User: The target is a DUF1330 domain-containing protein from Pseudomonadota.

Target sequence: MTAYWIAHVTVLDPAKYKDYTDIAPLAFRKFGAVFLARGGASQSLEGESFERHVVIRFDDMQTALACYHSPEYQAAKSKRDGHCRAQIAIVEGLEG

Starting antibody Fv, numbered sequentially along each chain: VH: EVQLVESGGGLVQPGGSLRLSCAASGFTYEDDLLHWVRQAPGKGLEWVAATDPNNVLTTYADSVKGRFTISADTSKNTAYLQMNSLRAEDTAVYYCARPGFYKGGAFTYWGQGTLVTVSS VL: DIQMTQSPSSLSASVGDRVTITCRASQSIYSLLAWYQQKPGKAPKLLIYSASKLQSGVPSRFSGSRSGTDFTLTISSLQPEDFATYYCQQFYSSYTFGQGTKVEIK

Co-folded model of the target and the binder:
């Protein structure tokens, strides 16, 4: 079952956030993840507004969770801690 | 068309030092981790070290920690393995290796290897 | 470090035989495992990535599977060119190899 990593982000410190985006893709690629949307143009329709949205596809939920908890991703995450406001969820996709 | 070429191997006495280089060419996608893997004569493969292009995600096997230093220099498309305090058990062919595009970190690309001999 | 226990250490088989090689990880590594073939005097060659995905250019007689922390490489019908040593490698933490399996064809 495909899984989707969905992130909503407002960047508070662009320089520090770049330290995260410089290394996070190494973790995503290791776990076979594919970007489907990566900070493209967006419109907030309801609820809390965020400036940046990311959608990443994984082969399954367990792989997405493993990526999040990996040493590589956690090292990347530490670069963004305190420098952005983020909501991140992993959701199981539909069977095809 | 993708190539990894190791150099810098040779004969060195115990306690000595040697620097290996891995020159990369022909890649048309984002940089990734660069790994060193060694194989002692008649033995299996042993992972040694890895680093990323920014030298942030640097890791070492326990057997080489404190003695070996890996680094990447993206301006030269080259990675290095500085080997200090060499021991007889470091004698091996040293390969550099790199993940393929979206291959789960698996090493699609390997160099031909460079021999390091550590003997009294 | 994650230990990869590979078995058997060696085997002999005839052309046409089904050959199975196993690796067991000392902890969960999810599907972050690759299989390599190495012939004497040559660098290793990637066969299987992400536990079960076949690398481009590799014959379909090679396949990989996972059950928990147990991983299997299968050669469905052994060919003379499959004489080689085979290694598994995990990519979850560190990058440890199994000790290898030498396949001899009789």
């Amino acid at each position: 079952m495909t899984a989707y990593w969905i992130a909503h982000v407002t960047v508070l410190d662009p320089a520090k956030y770049k330290d995260y985006t410089d290394i996070a893709p190494l973790a995503f690629r290791k776990f076979g993840a594919v970007f489907l949307a990566r900070g493209g143009a967006s419109q907030s329709l309801e609820g809390e507004s965020f400036e940046r949205h990311v959608v990443i596809r994984f082969d399954d939920m367990q792989t997405a969770l493993a990526c999040y908890h990996s040493p590589e991703y956690q090292a990347a995450k530490s670069k963004r801690d305190g420098h952005c406001r983020a909501q991140i969820a992993i959701v199981e996709g539909l069977e095809g | 068309e993708v190539q990894l070429v190791e150099s810098g191997g040779g004969l060195v006495q115990p306690g000595g030092s040697l620097r290996l280089s891995c020159a990369a060419s022909g890649f048309t996608y984002e940089d990734d981790l660069l790994h060193w893997v060694r194989q002692a004569p008649g033995k299996g493969l042993e992972w040694v070290a890895a680093t990323d292009p920014n030298n942030v995600l640097t890791t070492y096997a326990d057997s080489v920690k404190g003695r070996f230093t890996i680094s990447a220099d993206t301006s030269k498309n080259t990675a290095y393995l500085q080997m200090n305090s060499l021991r007889a058990e470091d004698t091996a062919v040293y390969y550099c290796a790199r993940p393929g595009f979206y291959k789960g970190g698996a090493f699609t690309y390997w160099g031909q290897g460079t021999l390091v001999t550590v003997s009294s | 470090d994650i230990q990869m226990t590979q078995s058997p250490s060696s085997l002999s088989a005839s052309v046409g035989d089904r050959v199975t090689i196993t690796c067991r990880a000392s902890q969960s590594i999810y599907s972050l495992l690759a299989w390599y073939q190495q012939k004497p005097g040559k660098a290793p060659k990637l066969l299987i990535y992400s536990a079960s995905k076949l690398q481009s250019g590799v014959p379909s007689r090679f396949s990989g599977s996972r059950s928990g922390t147990d991983f299997t490489l299968t050669i469905s019908s052994l060919q003379p060119e499959d004489f080689a040593t085979y290694y598994c490698q995990q990519f979850y933490s560190s990058y440890t190899f199994g000790q290898g399996t030498k396949v001899e064809i009789k």

Reply: All structures and binding effects here come from computation rather than measurement.

User: What does heavy-chain P53->K do? This CDR-H2 proline has no steady contact with the target.

Reply: It is predicted to be advantageous and becomes the running best. The lysine makes no lasting contact either, so the contacts don't explain the gain.

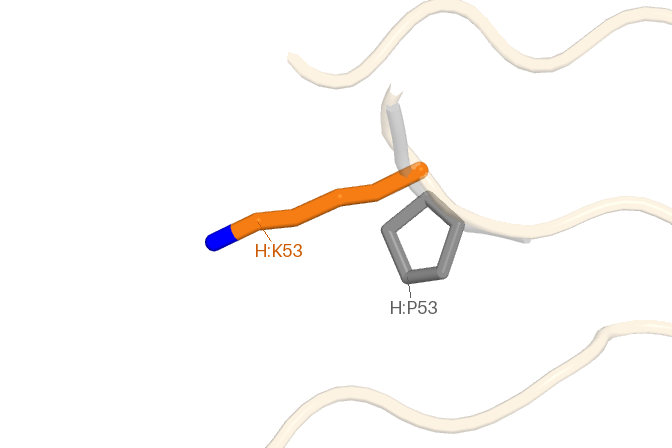
Heavy-chain P53->K, with no target residue near enough to draw; close-ups show old side chains gray, new ones orange and target residues blue. Throughout, dashed lines are the polar contacts of just the one model drawn; only those that persist from model to model count as bonds in the text.

User: And light-chain F91->W, in CDR-L3? The phenylalanine's backbone hydrogen-bonds to target K30.

Reply: Computed binding goes down sharply. Tryptophan keeps that bond and adds contacts with K30, but light-chain Y92 trades target K30 and F31 for A66, and heavy-chain D32 stops packing against target L26. The larger ring probably displaces its neighbors.

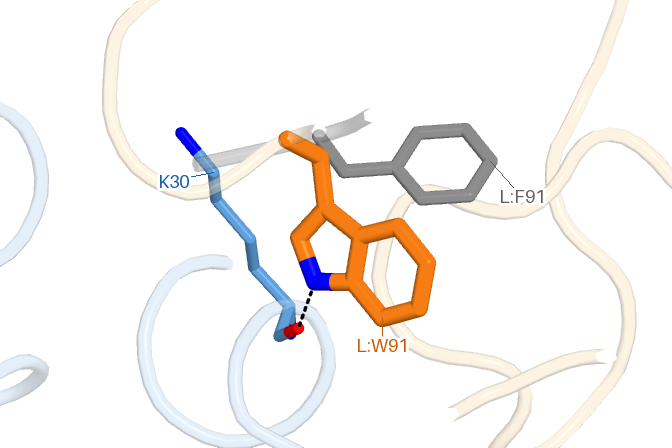
Light-chain F91->W beside target K30.

User: What about light-chain F91->D, at the same contact with target K30?

Reply: This variant comes out far behind in the prediction, with no reliable binding pose. A negative charge near a lysine looks attractive, but it may not make up for losing the ring.

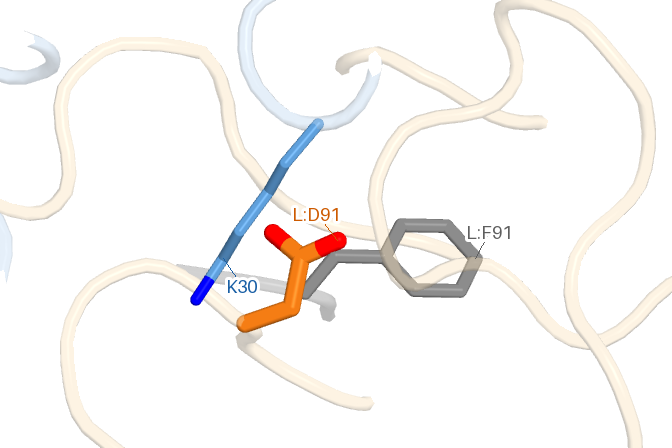
Light-chain F91->D beside target K30.

User: How does heavy-chain D32->E + light-chain Y30->W + light-chain L32->A fare? The aspartate touches target L26 and forms a salt bridge with R29. The tyrosine rests against target Q62 and A66, the leucine against K30 and F31.

Reply: It is predicted to be very damaging. The antibody cannot be placed with confidence, and with three contact residues changed together, no single one can be blamed.

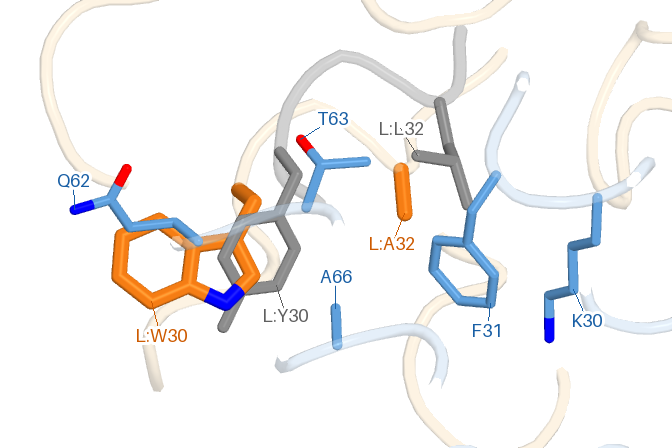
Light-chain Y30->W + L32->A near target K30, F31, Q62 and A66.

User: And heavy-chain D32->S + L57->E? D32 pairs with target R29, while L57, in CDR-H2, lies against target L26 and E72.

Reply: The pair is predicted to impair binding severely, leaving no dependable pose. Serine cannot form the salt bridge, and glutamate would bring a like charge toward target E72. Either could be responsible.

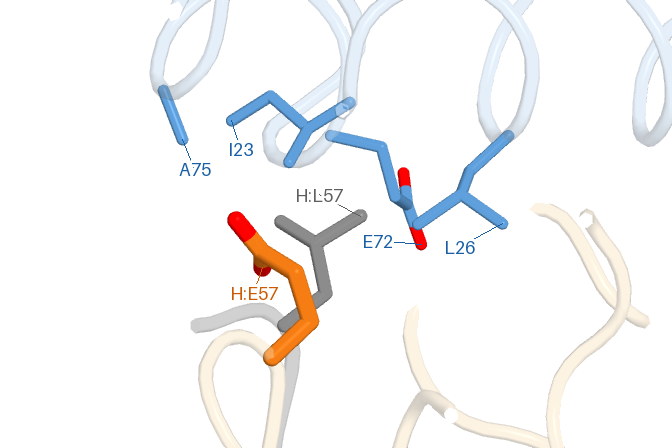
Heavy-chain L57->E near target I23, L26 and E72.

User: What of heavy-chain D32->N + light-chain K53->R? The old residues form salt bridges with target R29 and D59, respectively.

Reply: The variant is predicted to bind much more weakly. Arginine preserves the bridge to D59, whereas asparagine only grazes target L26 and R29. That points to the lost negative charge, though the substitutions are not separated.

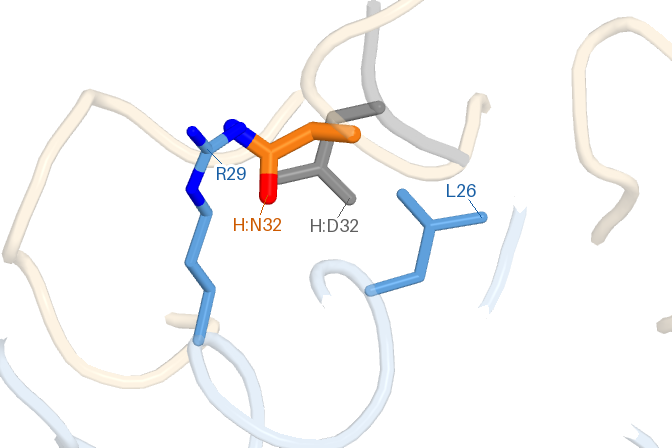
Heavy-chain D32->N with target L26 and R29.

User: What happens with heavy-chain Y102->D? This CDR-H3 tyrosine leans on V34, in a target strand.

Reply: Computed binding goes down. Aspartate finds no steady partner, and the cost may come from the lost packing, the added charge or both.

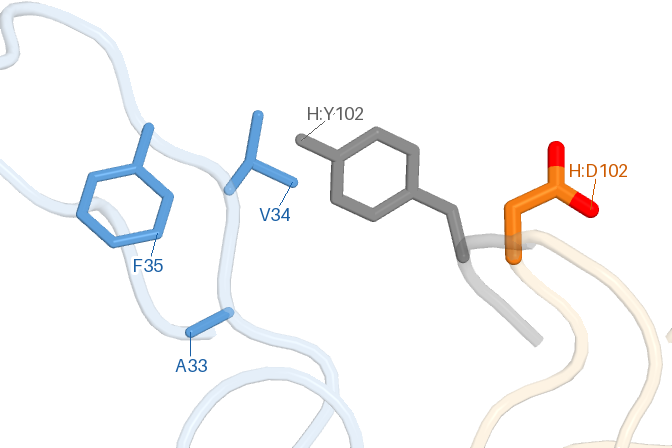
Heavy-chain Y102->D near target A33, V34 and F35.

User: And heavy-chain Y102->N + light-chain F91->Y? These touch target V34 and K30, respectively.

Reply: This comes out ahead in the prediction, and both substitutions join the running best. Asparagine gives up the V34 contact, so that packing seems dispensable. Tyrosine retains the backbone bond to K30 and adds only a hydroxyl to the ring. The contacts don't show which change helps.

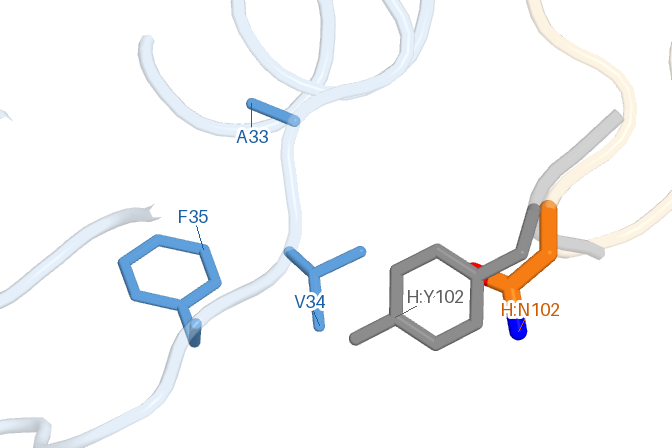
Heavy-chain Y102->N near target A33, V34 and F35.

User: How about heavy-chain L33->R + heavy-chain A106->L + light-chain S31->P? L33, in CDR-H1, only brushes target L26, and the other two have no regular contact.

Reply: Together they are predicted to improve binding, and all three are carried forward. Arginine forms a salt bridge with target E72, proline meets Q62, and the new leucine has no steady partner.

The pose also shifts. Light-chain Y30, Y92 and S93 gain contacts with target L65, A66 and P71, respectively. Light-chain L32 and Y92 let go of target K30, and heavy-chain D32 of L26. The new bridge is a plausible contributor, but its share is unknown.

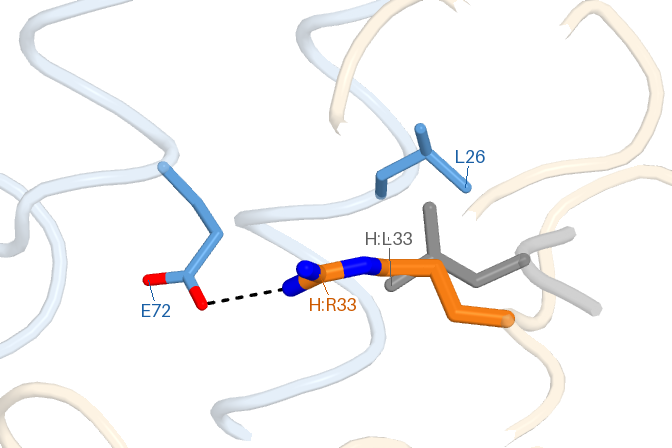
Heavy-chain L33->R with target L26 and E72.

User: What does the reversion light-chain Y91->F do? The tyrosine packs against target K30 and bonds to it through its backbone.

Reply: The variant is predicted to bind more weakly than the running best. Phenylalanine makes the same contacts, so the hydroxyl appears to help in a way they don't reveal.

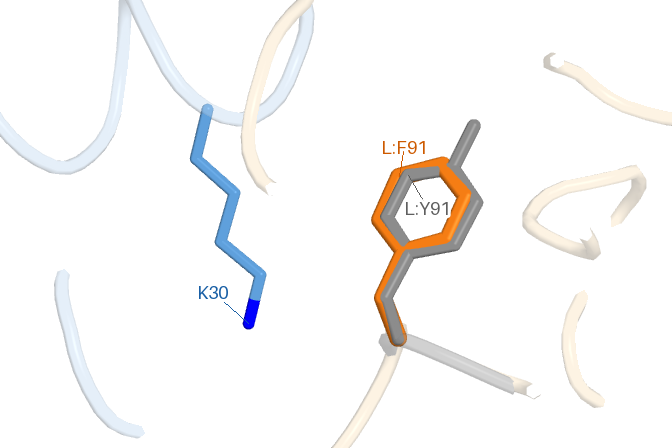
Light-chain Y91->F beside target K30.

User: And light-chain Y92->R? That ring sits against helical target residues A66 and H69.

Reply: Computed binding goes down steeply. Arginine only skims target K30 and F31, and the light chain's contacts with target L65 and P71 disappear. A flexible, charged side chain probably cannot replace the flat ring on this surface.

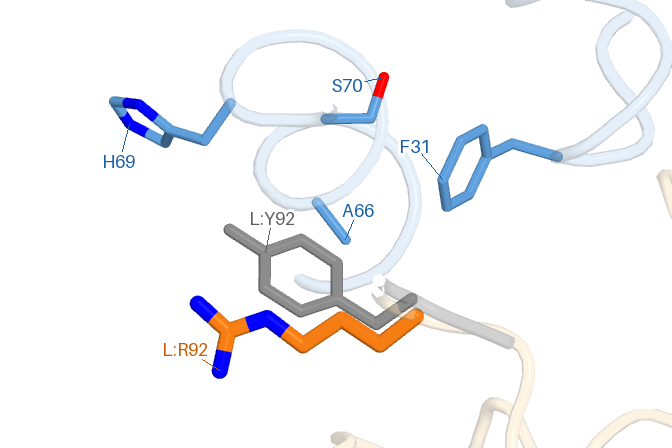
Light-chain Y92->R near target F31, A66, H69 and S70.

User: What about heavy-chain G104->D? The glycine makes a backbone-to-backbone hydrogen bond with target R29.

Reply: It is predicted to be highly damaging. Aspartate loses that bond and hardly reaches target R29 or K30. Light-chain Y92 regains its bond to K30, but several other light-chain contacts go. Glycine likely allows a close approach or loop shape that aspartate prevents.

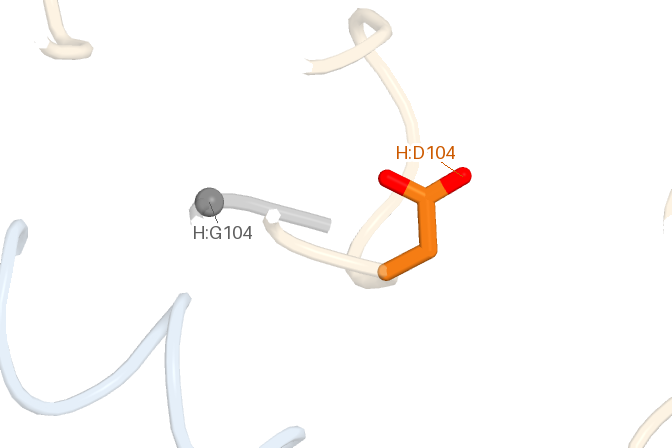
Heavy-chain G104->D, with the old binder laid onto the new pose and no target residue close enough to draw.

User: And heavy-chain D52->V + G105->W? D52 lies against target L26, and G105 just touches target K30.

Reply: The pair falls far behind in the prediction and yields no trustworthy pose. Tryptophan may be too large for the glycine's space, although losing the aspartate could also matter.

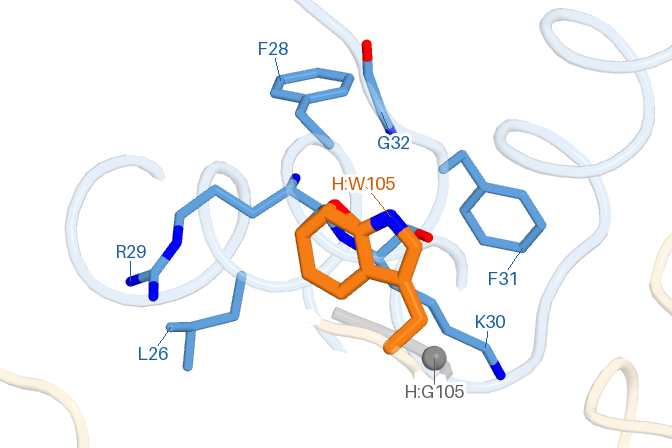
Heavy-chain G105->W near target L26, R29, K30 and F31.

User: How does heavy-chain L57->W + K103->R do? The leucine contacts target I23, L26 and E72, while the lysine grazes target R29 and K30.

Reply: It is predicted to impair binding. Tryptophan keeps L26 and E72 but misses I23, and arginine only brushes R29. Heavy-chain V56 also loses target I23, and heavy-chain D32 loses its salt bridge. Extra bulk may shift the loops, but neither substitution is isolated.

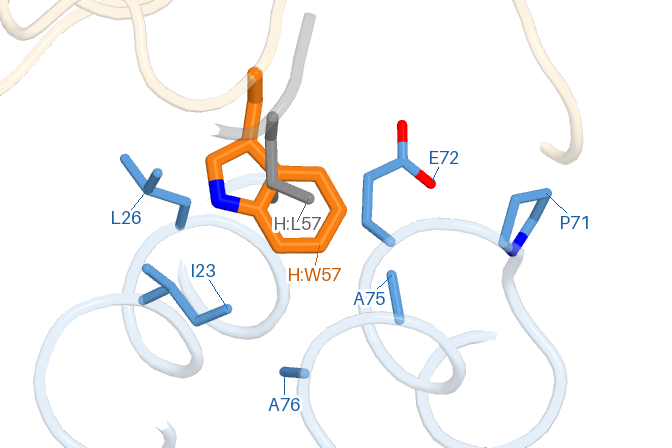
Heavy-chain L57->W near target I23, L26 and E72.

User: What about light-chain S93->F? The serine sits against target P71.

Reply: Computed binding goes down. Phenylalanine still meets P71, but light-chain Y30 loses target L65, suggesting that the ring nudges the light chain out of place.

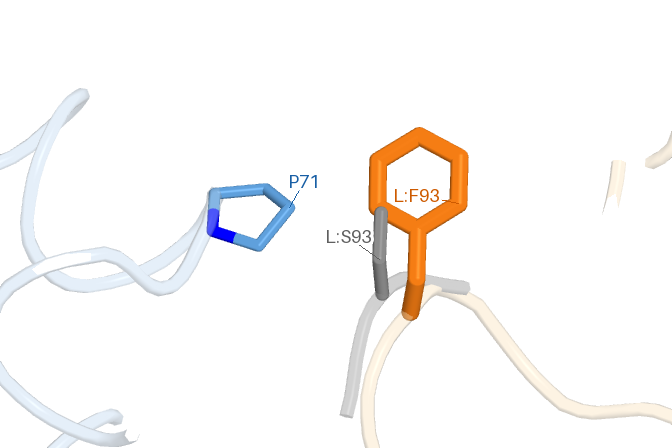
Light-chain S93->F beside target P71.

User: And heavy-chain N102->E + heavy-chain G105->H + light-chain Y30->L? N102 lightly touches target R29 and G32 through V34, G105 grazes target K30, and Y30 covers target Q62, L65 and A66.

Reply: This variant is predicted to bind far more weakly. Neither new heavy-chain residue holds a contact, leucine reaches only target Q62 and T63, and light-chain S93 loses target P71. Reduced helix coverage is one possible cause among the three changes.

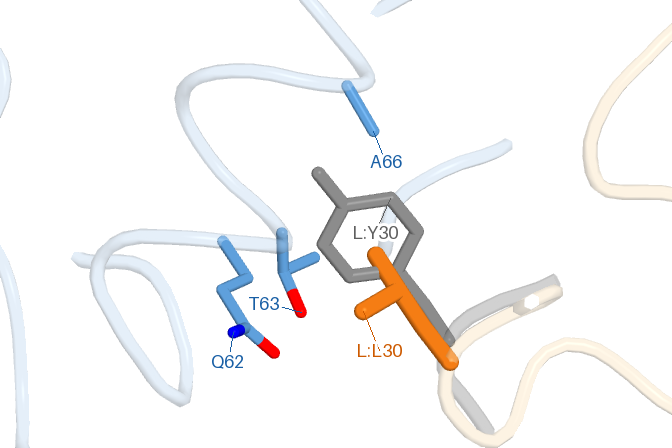
Light-chain Y30->L near target Q62, T63 and A66, with the old binder laid onto the new pose.

User: Which design is best overall?

Reply: It carries heavy-chain L33->R + P53->K + Y102->N + A106->L and light-chain S31->P + F91->Y. It comes out far ahead of the start in the prediction, with a confidently modelled interface.

Final sequence: VH: EVQLVESGGGLVQPGGSLRLSCAASGFTYEDDRLHWVRQAPGKGLEWVAATDKNNVLTTYADSVKGRFTISADTSKNTAYLQMNSLRAEDTAVYYCARPGFNKGGLFTYWGQGTLVTVSS VL: DIQMTQSPSSLSASVGDRVTITCRASQSIYPLLAWYQQKPGKAPKLLIYSASKLQSGVPSRFSGSRSGTDFTLTISSLQPEDFATYYCQQYYSSYTFGQGTKVEIK

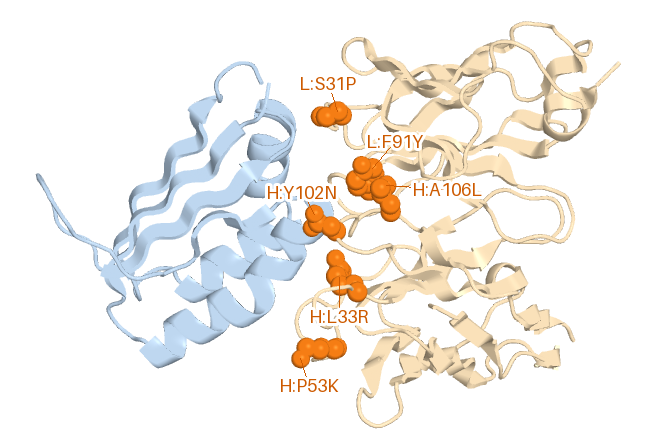
The final complex, with the target pale blue, the binder pale orange and side chains that differ from the start as orange spheres.

User: What does this target want from a binder?

Reply: The predictions favor a close fit around target R29 and K30: glycine at heavy-chain 104 for the backbone bond, and tyrosine at light-chain 91, with light-chain Y95 also bonding to K30. They favor aromatic cover of the target surface from Q62 to H69, most clearly by light-chain Y92 and probably by Y30, with a small residue at light-chain 93.

The best model pairs heavy-chain D32 with target R29, heavy-chain R33 with target E72 and light-chain K53 with target D59. It also sets aliphatic heavy-chain V56 and L57 against target I23, with L57 reaching L26. None of these is tested alone.

The predictions argue against aspartate at light-chain 91 or heavy-chain 102 and 104, arginine at light-chain 92, and oversized rings at light-chain 91 and 93. Replacing heavy-chain D32, L57 or G105 also looks risky, though that evidence comes only from combined substitutions.